Side-chain swaps in a minibinder against a Nocardia condensation domain-containing protein

The target was a condensation domain-containing protein from Nocardia.

Target sequence: MSSLATDRVDCNSSGLAGHPSARDLSERLVDRLFDLSPAQTALWYAQRIRPDVPLTIAQYVEIRGDLDVGRLLYAVERCGAENQSAYLRVLEVDGTPKQVVDSGRRPGWGRLDLRDQPDPRAAAMRWMSEHAASPIDIENDPLVTNIILRVGDREHFWYARAHHILIDGYAAMTGVARTAEIYT

Starting binder sequence: MKFKFHILPSESLKDPNAVDAAKAWHFGILAEFGEEDGESAEEIKEQVEKSAEEALEKARKELKS

All structures and binding effects described here were computed predictions, and none was measured experimentally.

The binder variant p.Leu13Phe + p.Leu30Phe was predicted to bind the target far less tightly than the starting design, which remained the parent. Binder Leu13 had rested on target Ile57, and binder Leu30, in the helix, on target Val61 and Trp158. With both phenylalanines present, the binder could not be placed reliably. The rings may have been too bulky, although neither was tested alone.

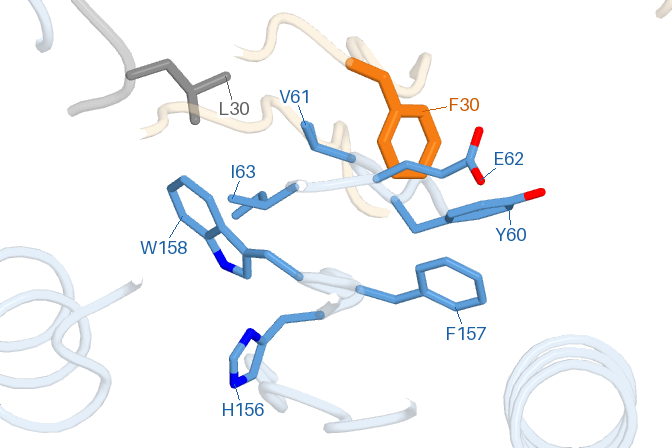
The p.Leu30Phe swap, overlaid on the parent's pose near target Val61, Ile63 and Trp158, with the old side chain gray, the new one orange and target residues blue. In every panel, a dashed line is a polar contact in that particular model; the text goes by what most predictions agree on, which may be fewer bonds.

Binding was evaluated for p.Leu8Ile and was predicted to suffer. This binder loop residue kept its backbone hydrogen bond and packing with target Ala58 and newly reached target Tyr60, Met128, Ala132 and Tyr159. Nearby, binder Ser12 replaced Ser10 in bonding to the backbone of target Thr56. The wider contact did not explain the decline, but isoleucine branches close to the backbone and may have strained the loop.

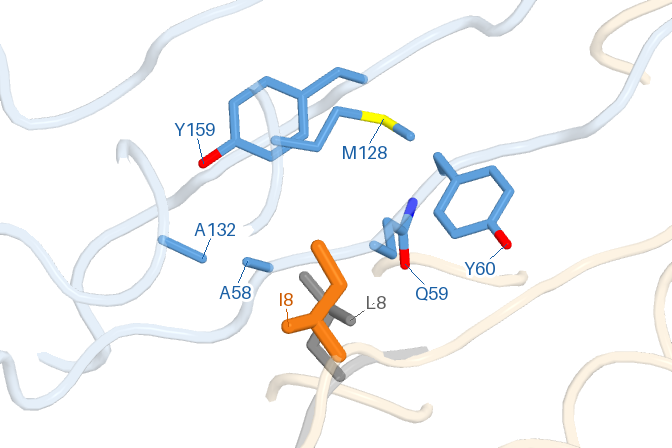
The p.Leu8Ile swap with target Ala58, Tyr60, Met128, Ala132 and Tyr159.

With p.Phe5Tyr + p.Trp25Phe introduced, the predicted verdict for binding was improvement, and this variant became the parent. On the binder strand, Tyr5 still lay against target Gln59 and added a hydrogen bond to it. In the binder helix, Phe25 retained contact with target Trp158 but lacked the tryptophan's broader packing and its hydrogen bond to target Asn146. Either the new hydroxyl or an easier fit of the smaller ring could have accounted for the gain.

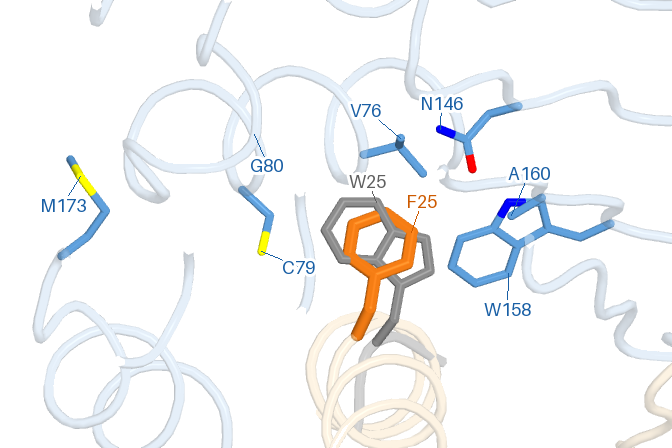
The p.Trp25Phe swap with target Val76, Cys79, Asn146 and Trp158.

When p.Phe3His + p.Leu30Tyr was modeled, the complex was greatly destabilized. Binder strand residue 3 kept its contact with target Ile63 but lost target Val61. Binder Tyr30 only grazed that valine, whereas the leucine had packed against both it and target Trp158. Both swaps brought polar groups to a hydrophobic patch, which probably offered little compensation for stripping them of water.

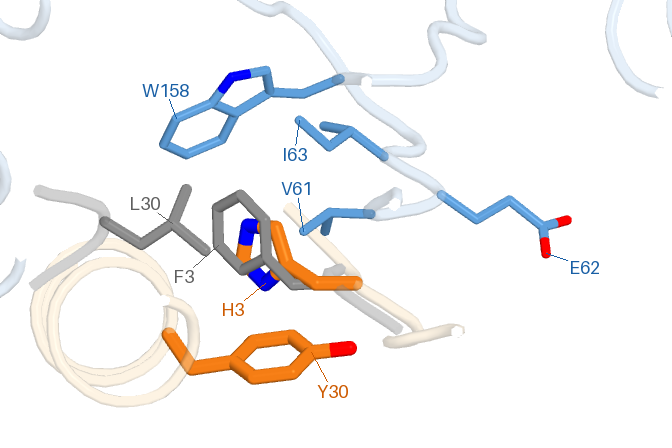
The p.Phe3His + p.Leu30Tyr swaps with target Val61, Ile63 and Trp158.

The p.Leu8Phe swap gave a probable improvement in modeled binding and was carried forward. Binder Phe8 preserved the backbone hydrogen bond and packing with target Ala58 while extending across target Tyr60, Met128, Ser129, Ala132 and Tyr159. Isoleucine had reached much the same surface without benefit, suggesting that shape mattered and that a flat ring suited this partly aromatic patch.

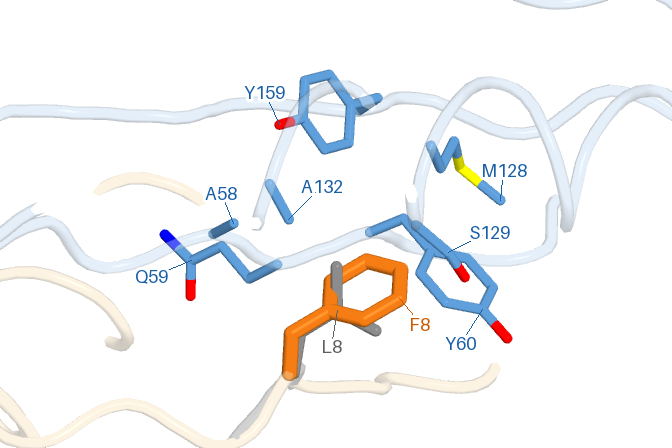
The p.Leu8Phe swap with target Ala58, Tyr60, Met128, Ser129, Ala132 and Tyr159.

According to the prediction, p.Ala22Leu left the binder holding the target far less tightly. In the binder helix, Ala22 had sat against target Ile57, with a hydrogen bond from its backbone to target Gln59. Leucine touched both residues but lost that bond, and binder Ile7 lost its packing on the same pair. The larger side chain appeared to crowd the binder's own strand away from them.

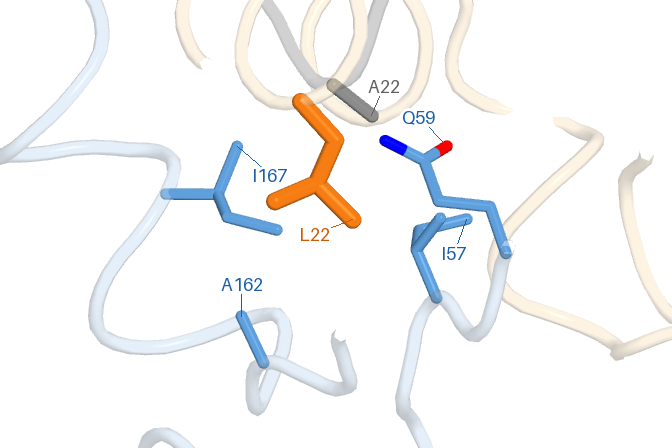
The p.Ala22Leu swap with target Ile57, Gln59, Ala162 and Ile167.

Evaluation of p.Tyr5Trp + p.Asn17Gln showed that it hurt predicted binding. Binder Trp5 packed against and hydrogen-bonded to target Gln59, as the tyrosine had. Binder residue 17 stayed peripheral, brushing target Ile167 and now also Asp168. These nearly unchanged contacts did not explain the loss.

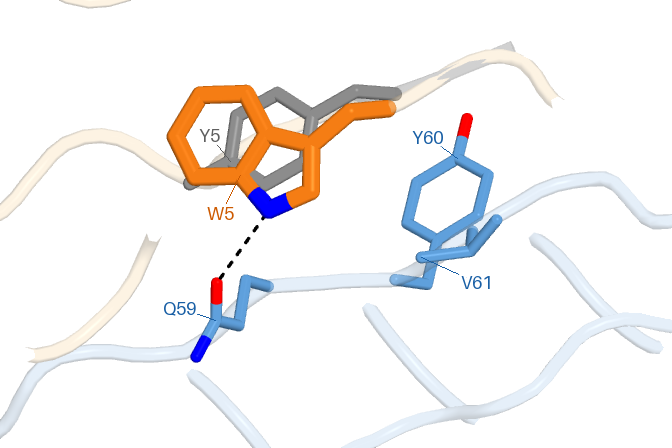
The p.Tyr5Trp swap with target Gln59, Tyr60 and Val61.

Once p.Ser10Asn + p.Glu32Leu was introduced, the computed verdict was impaired binding. In the binder loop, Asn10 kept the hydrogen bond to the backbone of target Thr56 and added packing and bonding to its side chain. In the binder helix, Leu32 gave up the glutamate's salt bridge with target Arg78 for a glancing contact with target Ala75. Losing the charge pair plausibly outweighed any gain in the loop, although the swaps were not separated.

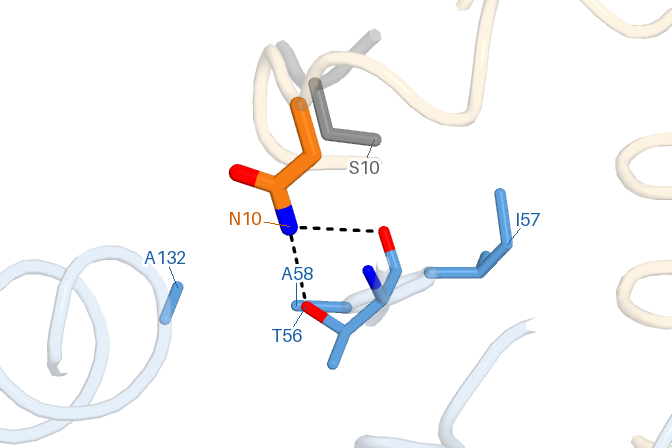
The p.Ser10Asn swap with target Thr56, Ile57 and Ala58.

When p.Phe3Leu + p.His26Met was modeled, the complex was stabilized, and the variant became the parent. Binder Leu3 covered target Val61 and Ile63 as phenylalanine had. Binder Met26 lost the histidine's hydrogen bond to target Gln59 but kept its packing on target Gln59, Val61 and Trp158 and extended it to Tyr60 and Ala160. A flexible, nonpolar side chain may have fitted better between the binder helix and these target strands, but the credit could not be assigned to either swap.

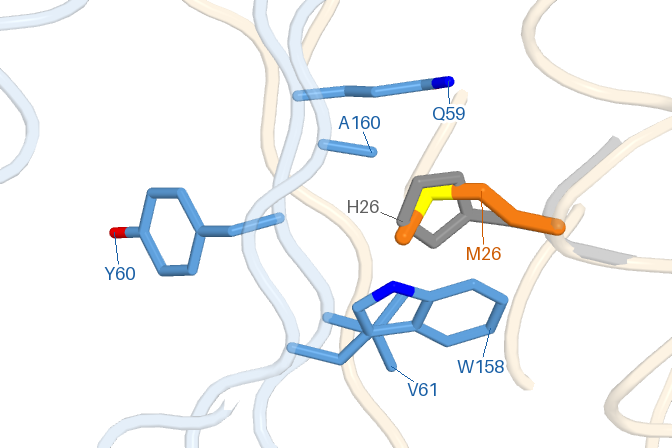
The p.His26Met swap with target Gln59, Tyr60, Val61, Trp158 and Ala160.

For predicted binding, p.Phe33His + p.Glu36His was a probable wash, and the parent was retained. Binder His33 kept the ring contacts with target Leu67, Arg71 and Leu72, adding contact with target Asp68 and further hydrogen bonding to the arginine. Binder His36 replaced a salt bridge to that arginine with a hydrogen bond and packing. Gains and losses on this part of the helix may have canceled.

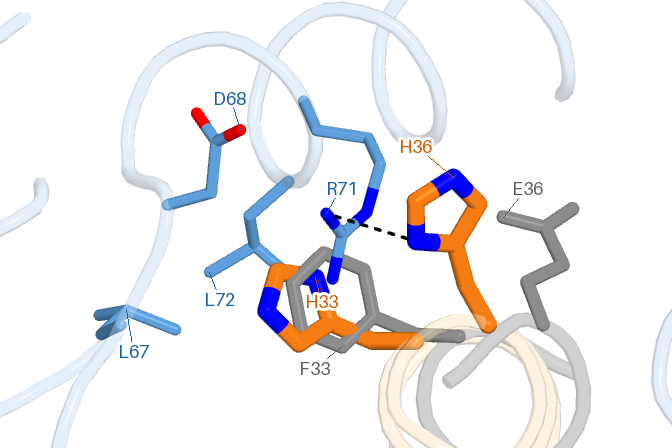
The p.Phe33His + p.Glu36His swaps with target Leu67, Asp68, Arg71 and Leu72.

With p.Val19Leu, the binder was expected to hold the target about as tightly as before, and the swap was not kept. Both side chains at this helix position only skimmed target Ile57, so the extra carbon apparently found little to bury. Binder Ile7 lost its contact with that residue at no evident cost.

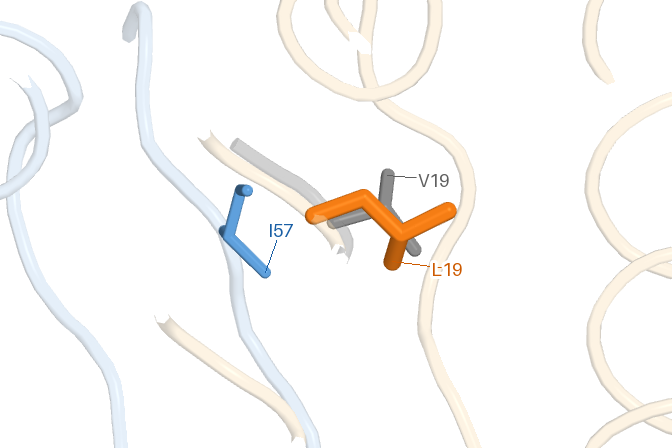
The p.Val19Leu swap with target Ile57.

Binding was computed for p.Leu3Asn, which weakened it. Binder Leu3 had packed against target Val61 and Ile63, whereas asparagine made only marginal contact with them and with target Glu62. Binder Met26 also lost contact with target Ala160. Because asparagine is close to leucine in size but polar, this single swap suggested that position 3 needed hydrophobic character.

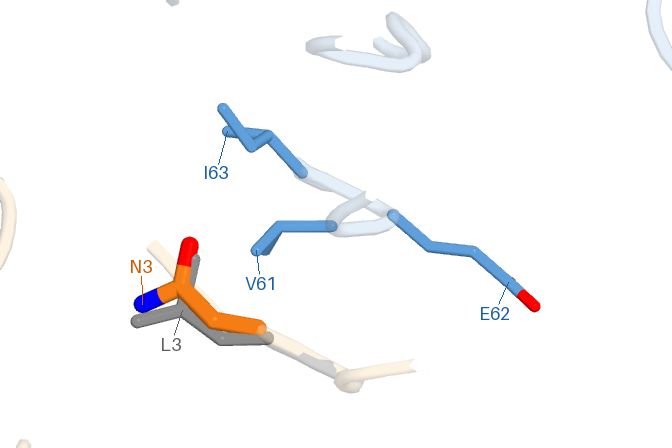
The p.Leu3Asn swap with target Val61, Glu62 and Ile63.

On introduction of p.Lys4Asp + p.Phe33Val, the predicted verdict was essentially no change in binding, and the parent stood. Binder Asp4 placed a like charge near target Glu62, and binder His6 lost its contacts with that glutamate. However, the backbone hydrogen bond between binder residue 4 and target Glu62 survived and may have mattered more. Binder Val33 kept its packing on target Leu72 and its backbone bond to target Arg71, but no longer packed against target Leu67 or Arg71.

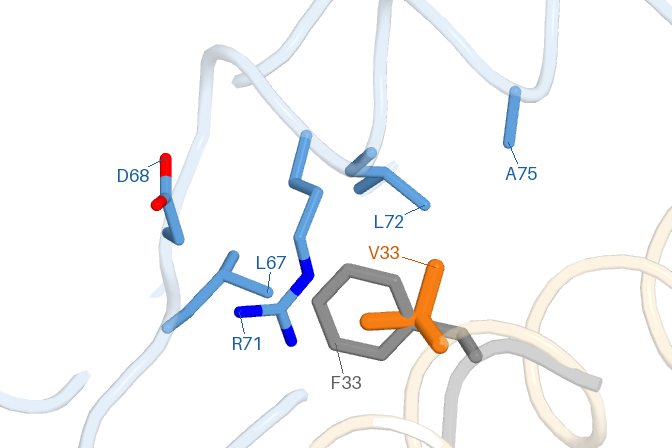
The p.Phe33Val swap with target Leu67, Arg71 and Leu72.

When p.His6Phe was modeled, the stability of the complex was essentially unaffected, and the swap was not adopted. Binder Phe6 lost the histidine's side-chain hydrogen bonds to target Tyr60 and Glu62 but still lay against the tyrosine and paired with its backbone. The lost bonds perhaps contributed little, as is common where water competes for the same groups.

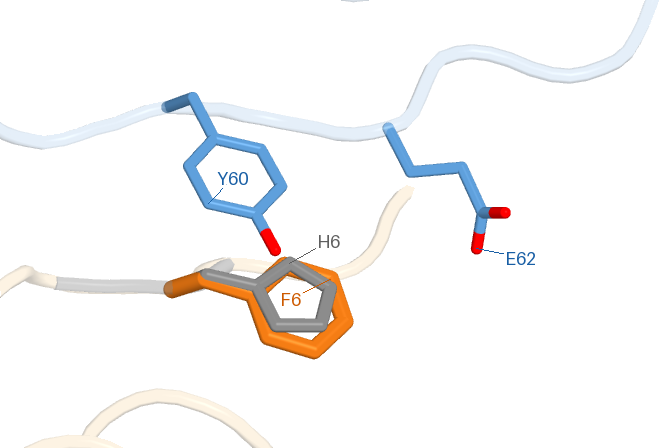
The p.His6Phe swap with target Tyr60 and Glu62.

The p.Asn17His + p.Val19Gln variant brought a probable impairment of modeled binding. Binder residue 17 went from having no consistent contact to brushing target Ile167 and Asp168, while binder residue 19 remained at the fringe of target Ile57. Elsewhere, the binder loop gained contacts with target Leu55 and Ile57, and binder Met26 lost target Ala160. These mixed shifts offered no clear explanation.

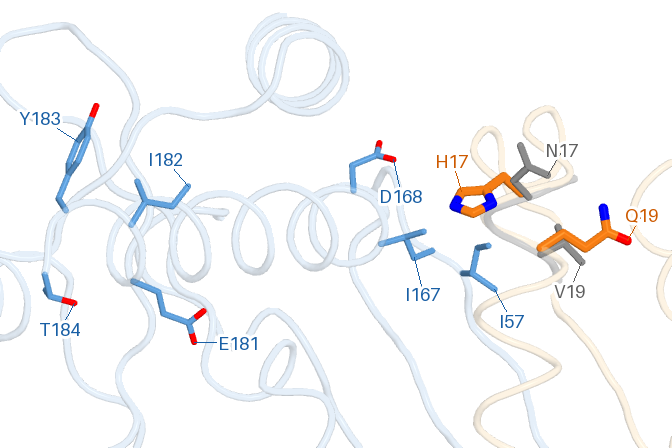
The p.Asn17His + p.Val19Gln swaps with target Ile57, Ile167 and Asp168.

In the prediction, p.Asn17Glu + p.Asp37Gln left binding about as tight as in the parent, which was retained. Binder residue 17 had no lasting target contact in either form. Binder Gln37 lost the aspartate's salt bridge with target Arg71 and only grazed target Asp68. That bridge seemed dispensable, possibly because binder Glu36 could still pair with the same arginine.

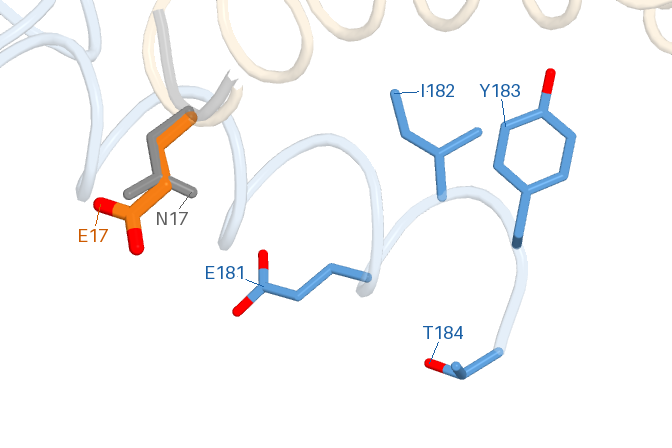
The p.Asn17Glu swap with target Glu181, Ile182, Tyr183 and Thr184.

Binding was evaluated for p.Phe33Tyr + p.Glu36Gln, which was predicted neither to help nor to hurt and was not carried forward. Binder Tyr33 kept the packing on target Leu67, Arg71 and Leu72 and formed hydrogen bonds with the arginine and the backbone of target Asp68. Binder Gln36 exchanged the salt bridge to target Arg71 for a hydrogen bond. The new polar contacts may have offset the lost charge.

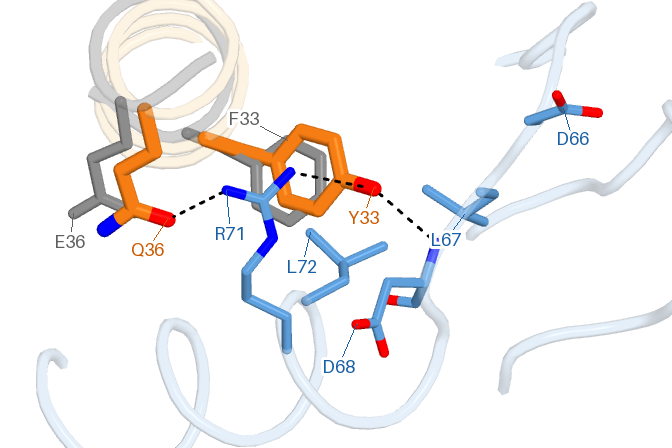
The p.Phe33Tyr + p.Glu36Gln swaps with target Leu67, Asp68, Arg71 and Leu72.

The best design overall carried p.Phe3Leu + p.Phe5Tyr + p.Leu8Phe + p.Trp25Phe + p.His26Met. It was predicted to bind far better than the starting design, and its interface was modeled with confidence.

Final binder sequence: MKLKYHIFPSESLKDPNAVDAAKAFMFGILAEFGEEDGESAEEIKEQVEKSAEEALEKARKELKS

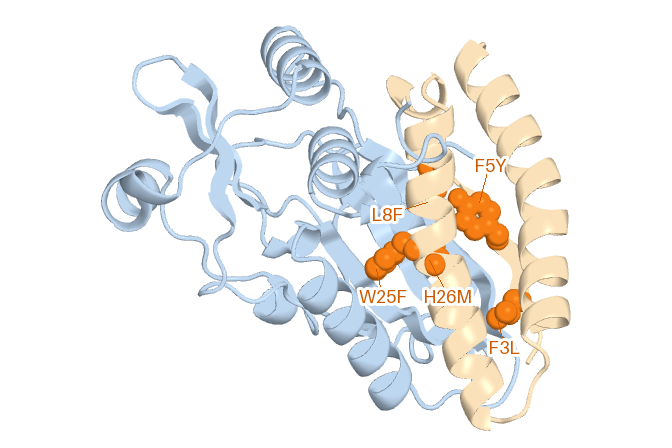
The final complex, with the target pale blue, the binder pale orange and side chains that differ from the start shown as orange spheres.

Overall, the predictions favored a binder whose residues 2, 4, 6 and 8 paired backbone to backbone with target Arg64, Glu62, Tyr60 and Ala58, with some freedom of side chain at positions 4 and 6. They favored phenylalanine at binder position 8, facing target Tyr60, Met128 and Tyr159, and this was the only gain traced to a single swap. Around target Val61, Ile63 and Trp158, they favored nonpolar side chains of moderate size, namely binder Leu3, Phe25, Met26 and Leu30, with binder Tyr5 bonding to target Gln59 alongside. Most of those preferences rested on paired swaps.

The predictions also favored a small residue at binder position 22 and, less certainly, an acidic one at position 32 opposite target Arg78. Binder positions 33, 36 and 37, around target Arg71, tolerated the replacements tried, while variants at positions 17 and 19 brought no gain. The choices to avoid, on this computed evidence, were a polar residue at binder position 3, isoleucine at 8, added bulk at 22 and probably an aromatic ring at 30.